# Designing a minibinder against a FLYWCH-type protein

Our target is the FLYWCH-type domain-containing protein from Schizophora.

Target sequence: MVGRRKPGGASLKQNYSNLDVCFTRSNRGNNLLNIDGKPFTLNRRIKDACYWECVKLRCKYTKCSARVVTKGNMISALRGHHNHP

Starting binder: PSVKELKNILKDYKKQIKDAKKEVKYYTKKLKKQKKYDKDDIDDLEFFYDQLKDYGEYGEELLKDNPDNKELKELIKQMKQLIKQVKQLLKQLQ

Backbone model:
């Protein structure tokens, strides 16, 4: 069985303990947050708060509104909802 | 922070206020033109509002360390006005 471990730096556990959360880097070196296999890109950092957007936000027909706020590498808020598999 | 570091932080804060003014105008116009509100617009505004509140909090921390900085005081005042405007827009949607 091939492992499903994510590449990259550190994998962090959050207060949302039932979620599979991992911080990684994309092939182009961008920061990624993966939650249950769905990737988010870093939108903005304000002090210790990071604001993440689903990668499908910019897809013309998907426009996924799912968003995440992290503070101190812990999930602080989940906003919106995925509209795709 | 050093004098140079503070100057760069204020420059960034000013840029964020300028960008935020554009976003507030966009949402105000979009929501008035559409005459109806969908879930994506609410999600976008809530996410934006979260960011503005964190900028306001950061500005207040900077002011504690720099209480006599007139430029910082003005920037914080502008940020608070923007936060209030977005809060009012969100109330219209709920």
């Amino acid at each position: 069985m091939v492992g499903r471990r994510k590449p990259g730096g550190a994998s962090l556990k959050q207060n949302y303990s039932n979620l599979d959360v991992c911080f990684t880097r994309s092939n182009r070196g961008n920061n990624l947050l993966n939650i249950d296999g769905k990737p988010f890109t870093l939108n903005r950092r304000i002090k210790d708060a990071c604001y993440w957007e689903c990668v499908k936000l910019r897809c013309k027909y998907t426009k996924c509104s799912a968003r995440v706020v992290t503070k101190g590498n812990m999930i602080s808020a989940l906003r919106g909802h995925h509209n795709h598999p | 922070p050093s004098v140079k570091e503070l100057k760069n932080i204020l420059k960034d804060y000013k840029k964020q206020i300028k960008d935020a003014k554009k976003e507030v105008k966009y949402y105000t116009k979009k929501l008035k033109k559409q005459k109806k509100y969908d879930k994506d617009d609410i999600d976008d505004l809530e996410f934006f509002y979260d960011q503005l509140k964190d900028y306001g909090e950061y500005g207040e921390e900077l002011l504690k360390d720099n209480p006599d900085n007139k430029e910082l005081k003005e920037l914080i005042k502008q940020m608070k006005q923007l936060i209030k405007q977005v809060k009012q827009l969100l109330k219209q949607l709920q």

Every structure and every rise or fall in binding here is a computational prediction, unconfirmed by experiment.

## 1. K35E + F47Y

We begin with K35E + F47Y, which is predicted to bind better than the start. The starting binder has no reliable placement, whereas this variant settles with Y47, on its second helix, against target Y51, R67, V69 and R79. Tyrosine plausibly suits that mix of nonpolar and charged side chains. Binder E35 sits in a loop without lasting target contact, though we cannot separate the two mutations. This becomes the reference, the best design so far, on which we build.

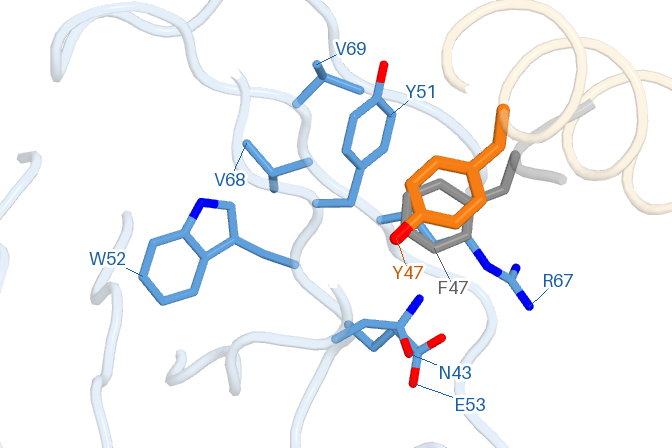
F47Y near target Y51, R67 and V69, with the old side chain gray, the new one orange and target residues blue. Each close-up shows one of several predicted models, with close polar atoms joined by dashes; only those that persist from model to model count as bonds in the text.

## 2. D43A + Q51M

With D43A + Q51M, predicted affinity rises. On helix 2, A43 only grazes target R79 and G80, giving up the aspartate's hydrogen bond to the G80 backbone. Binder M51 lies against target R44, where glutamine made a hydrogen bond, and stays against Y51. Meanwhile, binder Y47 gains a hydrogen bond to target N43, and binder D54 meets target Y51. Perhaps the helix seats better overall. We keep both mutations.

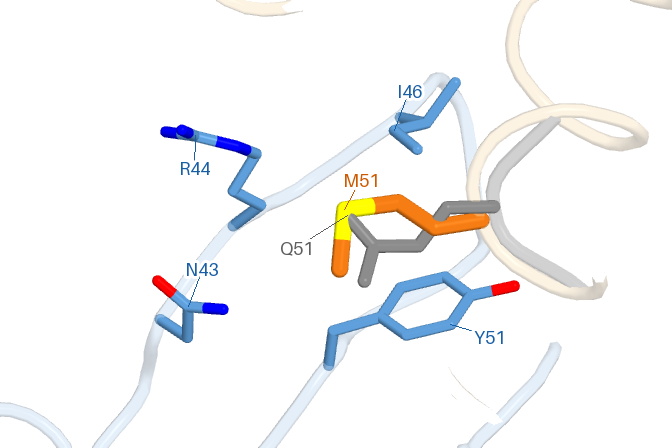
Q51M beside target R44, I46 and Y51.

## 3. K15Y + E61W

Next, K15Y + E61W is predicted to bind far more weakly, and no dependable complex emerges. Replacing K15 on helix 1 removes a positive charge near target R44, which sounds helpful. But tryptophan cannot reproduce the salt bridge from binder E61 to target K47, and that loss may outweigh any relief. The reference stands.

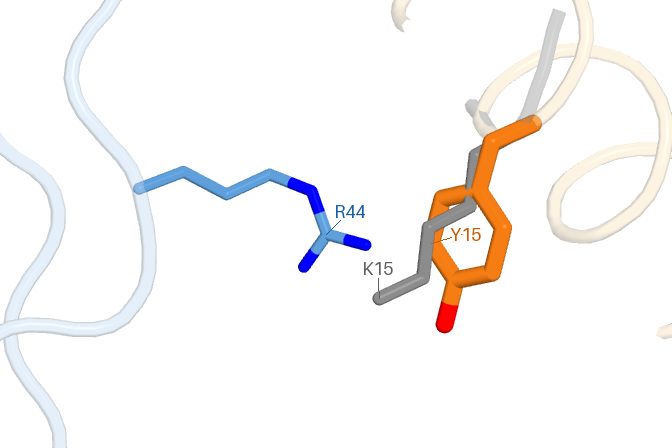
K15Y next to target R44.

## 4. Y47P + D50Q

Predicted affinity falls sharply with Y47P + D50Q, and the binder's position becomes uncertain. Proline removes the ring lying against target Y51, R67, V69 and R79, and may kink helix 2. Glutamine lacks the charge that pairs binder D50 with target R79. Either could be responsible, and we keep neither.

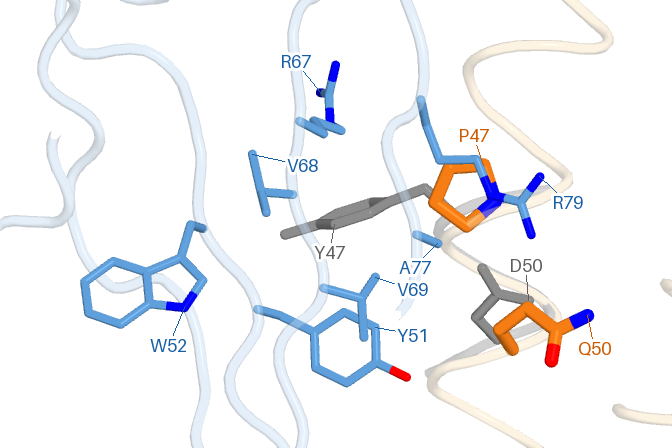
Y47P + D50Q laid onto the reference pose, near target Y51, R67, V69 and R79.

## 5. D50N + Y58E

The variant D50N + Y58E is predicted to bind worse, and it docks differently. Binder N50 hydrogen-bonds to target S65 and touches R79 without the salt bridge. Binder Y58 had rested on target I46 and K47; E58 instead meets I46 and Y51 and pairs with R44. The new contacts apparently fail to repay the old, so we return to the reference.

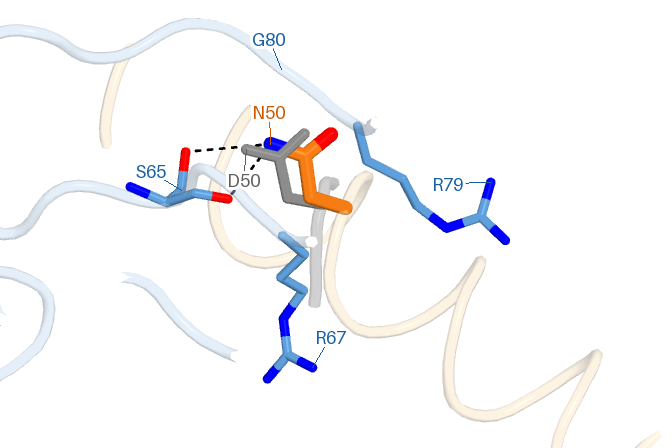
D50N near target S65 and R79, with the old binder laid onto the new pose.

## 6. K39S + M51F

For K39S + M51F, predicted affinity falls steeply, leaving no trustworthy pose. Binder K39 has no persistent target contact in the reference, while M51 fits against target R44 and Y51. A rigid ring may fit there less easily than flexible methionine, although serine could also weaken helix 2. Both are dropped.

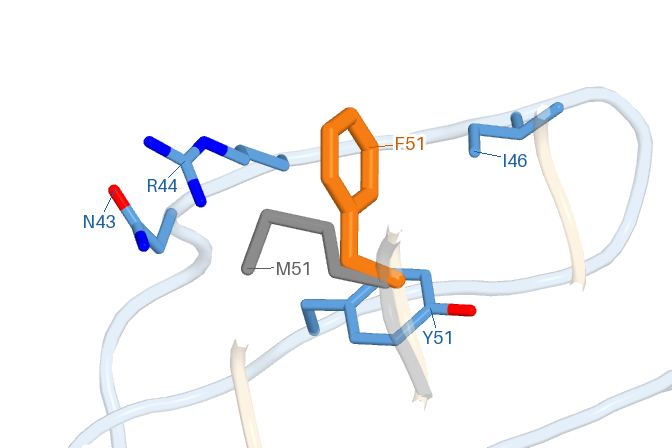
M51F beside target R44 and Y51.

## 7. D19E + M51Q

Now take D19E + M51Q, predicted to bind much worse. The binder shifts to another pose. Its residue 19, on helix 1, trades a salt bridge with target R44 for a hydrogen bond to H81. Its residue 51 leaves target R44 and Y51 for E53 and R67. This suggests that the contacts around R44 help hold the reference in place, and we retain them.

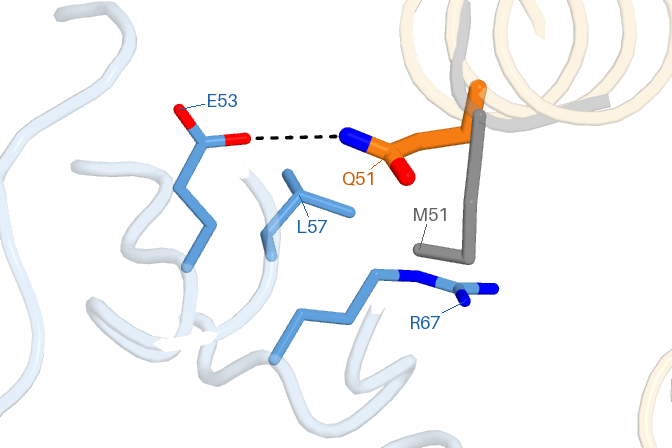
M51Q near target E53 and R67, with the old binder laid onto the new pose.

## 8. D12E + A43Q + Y47R

Together, D12E + A43Q + Y47R give a large fall in predicted affinity and no clear docking. Binder D12 and A43 only brush the target, so suspicion falls on Y47R. It removes the ring and its hydrogen bond to target N43, and would put a positive charge beside target R67 and R79. The reference is unchanged.

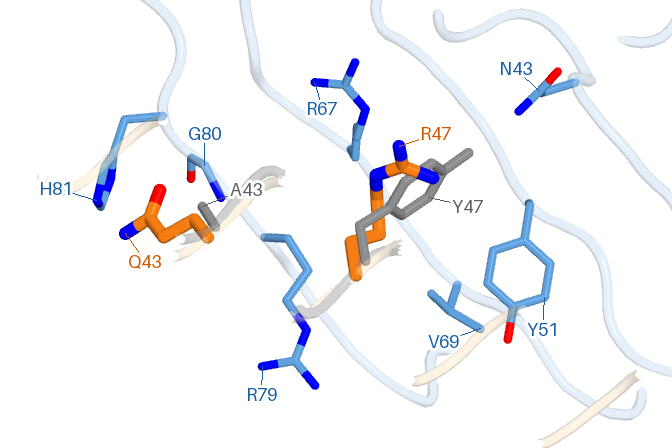
Y47R + A43Q laid onto the reference pose, near target N43, R67, R79 and G80.

## 9. D12H + Y47G + M51L

The combination D12H + Y47G + M51L is predicted to bind far worse, and we discard it. With no reliable pose, we reason from the reference. Glycine strips away the side-chain packing of binder Y47 and tends to loosen helices. Branched leucine may also fit target R44 and Y51 poorly, while binder D12 has little contact to lose.

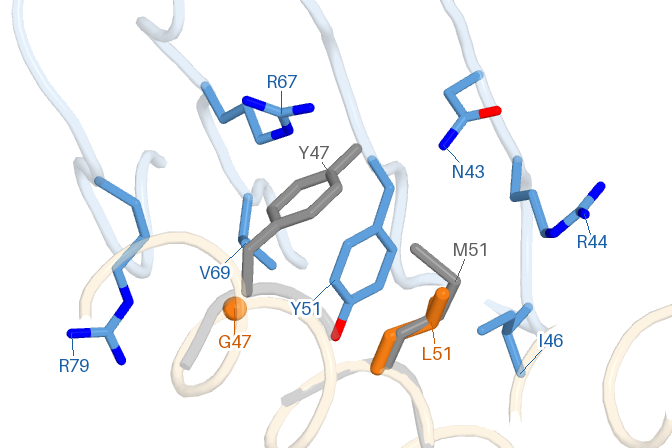
Y47G + M51L laid onto the reference pose, near target R44, Y51, R67 and V69.

## 10. D54A + Y55I

With D54A + Y55I, the binder is predicted to bind much more weakly. On helix 2, A54 still touches target I46 and Y51 but loses the hydrogen bond to Y51 and the salt bridge to K71. Binder I55 keeps target I46 but no longer reaches R44. The bridge from binder D50 to target R79 also disappears. New packing elsewhere seems insufficient to compensate, and the reference holds.

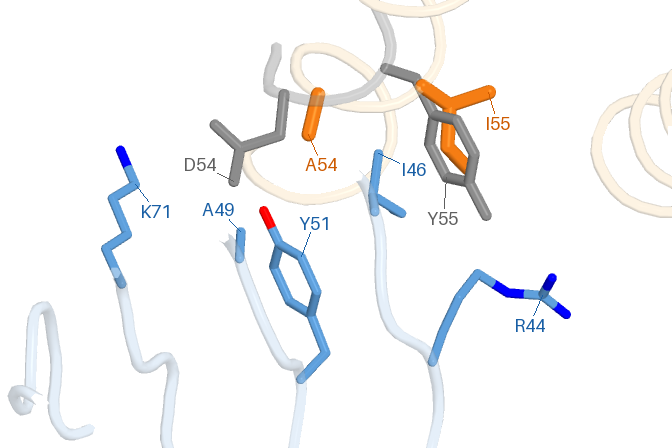
D54A + Y55I among target R44, I46, Y51 and K71.

## 11. Q16R + E46Q

Predicted affinity falls a long way for Q16R + E46Q, which finds no convincing placement. Binder Q16 hydrogen-bonds to target R44, and binder E46 pairs with target R79. Adding a positive charge by one arginine and removing a negative charge by the other probably suits this basic surface poorly. We leave both behind.

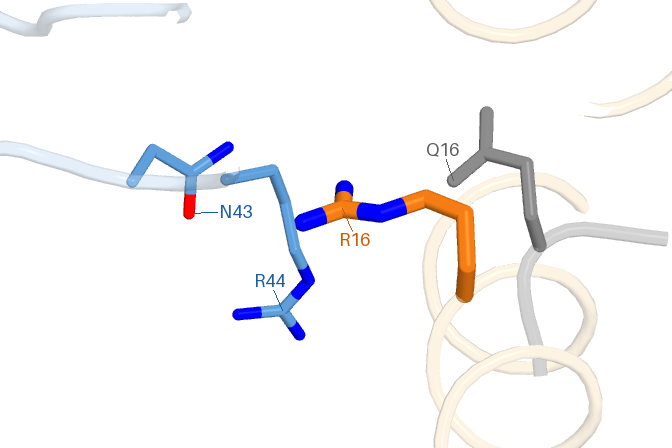
Q16R near target N43 and R44.

## 12. L6F + Q16F + D54G

The variant L6F + Q16F + D54G is predicted to bind more tightly. On helix 1, F6 stays clear of the target, while F16 replaces a hydrogen bond to target R44 with packing, as aromatic rings often do against arginine. Binder G54 gives up the aspartate's bonds to target Y51 and K71, so those are dispensable here.

Binder D50 and M51 also lose some contact with target Y51, but binder Y47 now reaches target E53 and the W52 backbone, and binder D40 rests on target S65. We cannot credit any single mutation, and all three enter the reference.

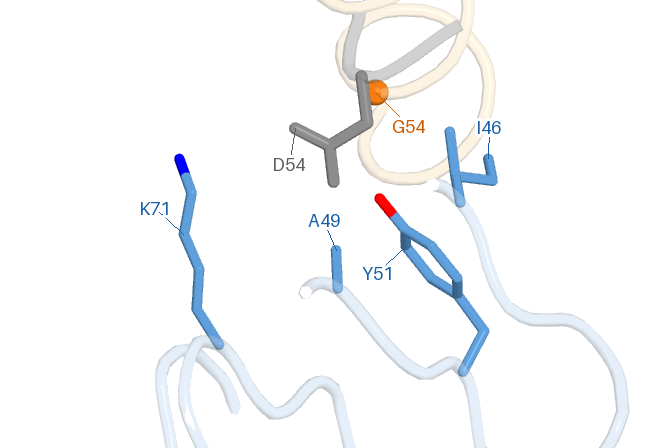
D54G beside target I46, Y51 and K71.

## 13. E46Q + M51H

With E46Q + M51H, predicted affinity is essentially unchanged, yet the pose differs. Binder residue 46 loses its salt bridge to target R79 and merely skims R44, while binder residue 51 moves from target Y51 to R67. The alternative arrangement may offset those losses, but it offers no gain, so we keep the reference.

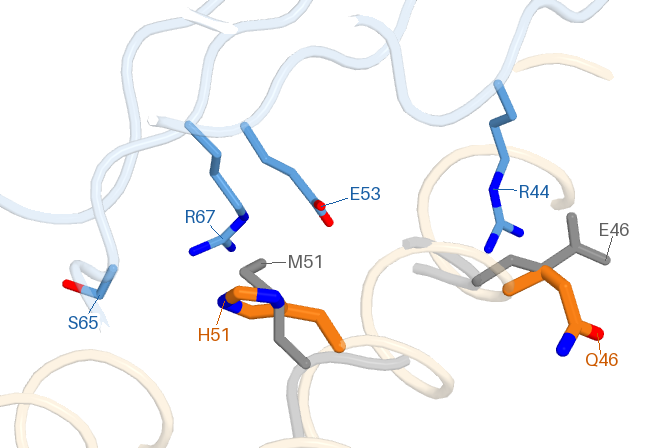
M51H + E46Q near target R44 and R67, with the old binder laid onto the new pose.

## 14. D40W + D50E

Next comes D40W + D50E, predicted to bind far worse, with no well-defined complex. Binder D40 hydrogen-bonds to target S65, where tryptophan may be too bulky. Binder D50 lies against target V69 and pairs with R79, where glutamate keeps the charge but adds length. Neither mutation goes forward.

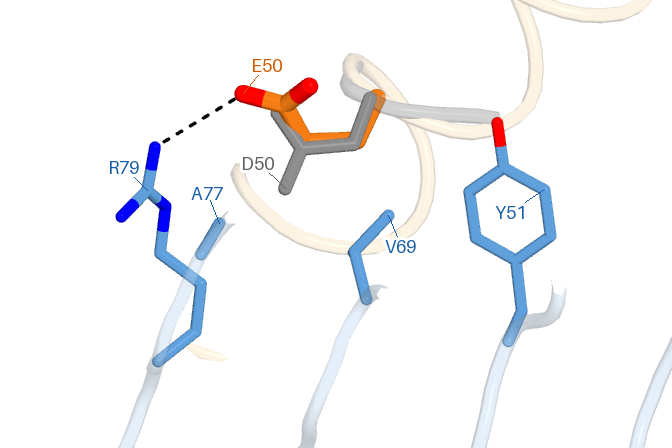
D50E near target Y51, V69 and R79.

## 15. A43G + D50E

For A43G + D50E, predicted affinity falls greatly. Both positions keep their contacts, including the salt bridge to target R79, and binder K39 even gains target H81, so the contacts do not explain this. Glycine may destabilize helix 2, or the longer acid may fit with strain. We stay with the reference.

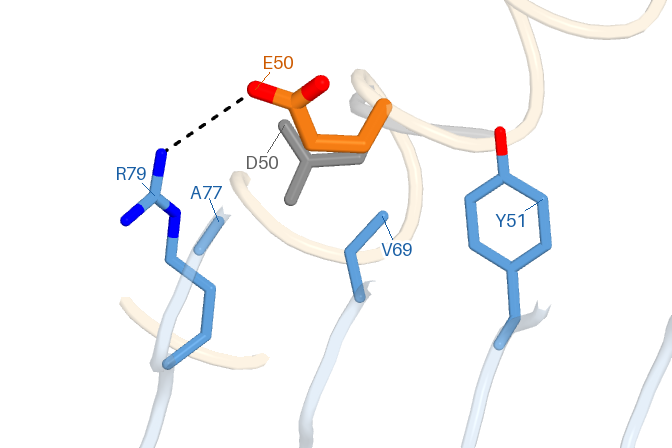
D50E with target Y51, V69, A77 and R79.

## 16. D12E + M51E

The pair D12E + M51E is predicted to bind much more weakly and cannot be placed with confidence. In the current reference, binder D12 forms a salt bridge with target R44, which a longer side chain could disturb. Binder E51 would also put a charge where methionine covers the ring of target Y51. We set this variant aside.

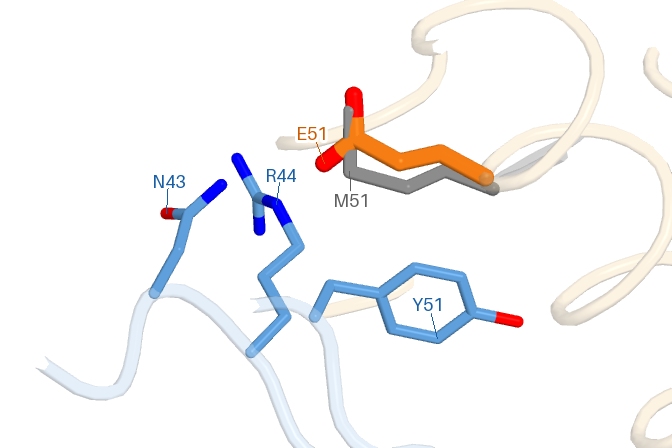
M51E laid onto the reference pose, near target N43, R44 and Y51.

## 17. E23K + D65E

Predicted affinity rises with E23K + D65E. Neither position, on helices 1 and 2 respectively, steadily touches the target before or after, and binder D44 actually loses a salt bridge to target R67. The contacts offer no explanation, though an effect on the binder's own helices is possible. This variant becomes the reference.

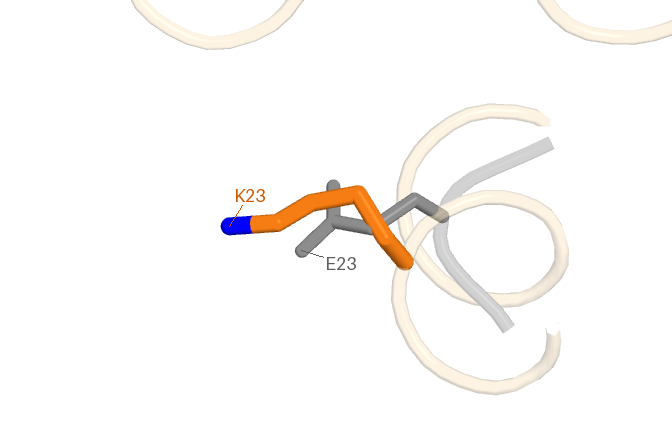
E23K, with no target residue close enough to draw.

## 18. L52A + G56I + Q88N

The variant L52A + G56I + Q88N is predicted to bind worse. Positions 52 and 56 on helix 2, and 88 on helix 3, make no lasting target contact. Still, binder Y47 loses its packing against target V69, while binder D44 regains target R67. Altered packing within the binder may be reaching the interface. We keep none of these.

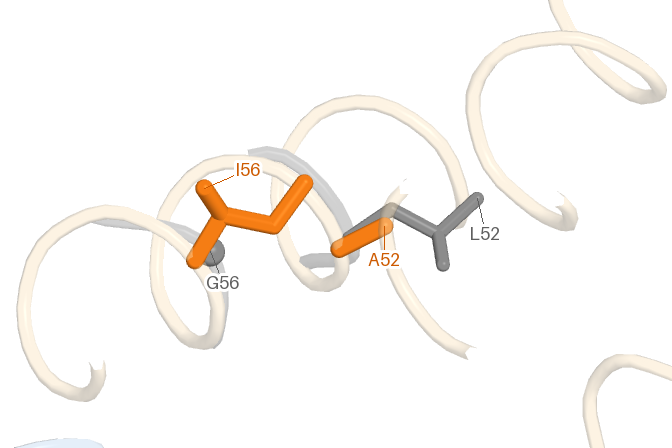
L52A + G56I, with no target residue near enough to show.

## What this target wants

The best design is variant 17, which carries L6F + Q16F + E23K + K35E + D43A + F47Y + Q51M + D54G + D65E and is predicted to bind far better than the start.

Final binder: PSVKEFKNILKDYKKFIKDAKKKVKYYTKKLKKQEKYDKDDIADLEYFYDMLKGYGEYGEELLKENPDNKELKELIKQMKQLIKQVKQLLKQLQ

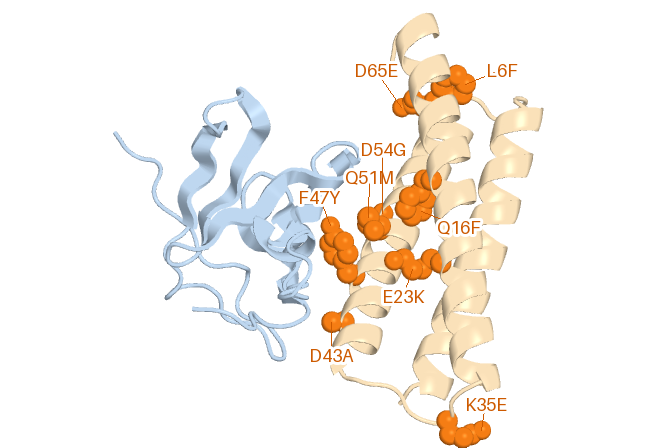
The final complex, with the target pale blue, the binder pale orange and side chains that differ from the start as orange spheres.

So what do the predictions favor? At the center, they favor a tyrosine at binder position 47, lying against target Y51, E53, R67, V69 and R79 and hydrogen-bonding to N43 and the target backbone. Along the same helix, flexible M51 and aromatic Y55 and Y58 cover target R44, I46, K47 and Y51, while binder F16 meets R44 from helix 1.

Around that packing, they favor acids facing the target's bases: binder D12 and D19 for R44, D50 for R79, and E61 for K47. Binder E46 also touches R79, and binder K39 and D40 meet target H81 and S65. Small residues are accommodated at binder positions 43 and 54.

The predictions argue against replacing binder Y47, neutralizing or lengthening D50, giving up Y55 or Y58, and pointing positive charge at the target's arginines. Every variant combines mutations, so each of these single-position lessons remains an inference.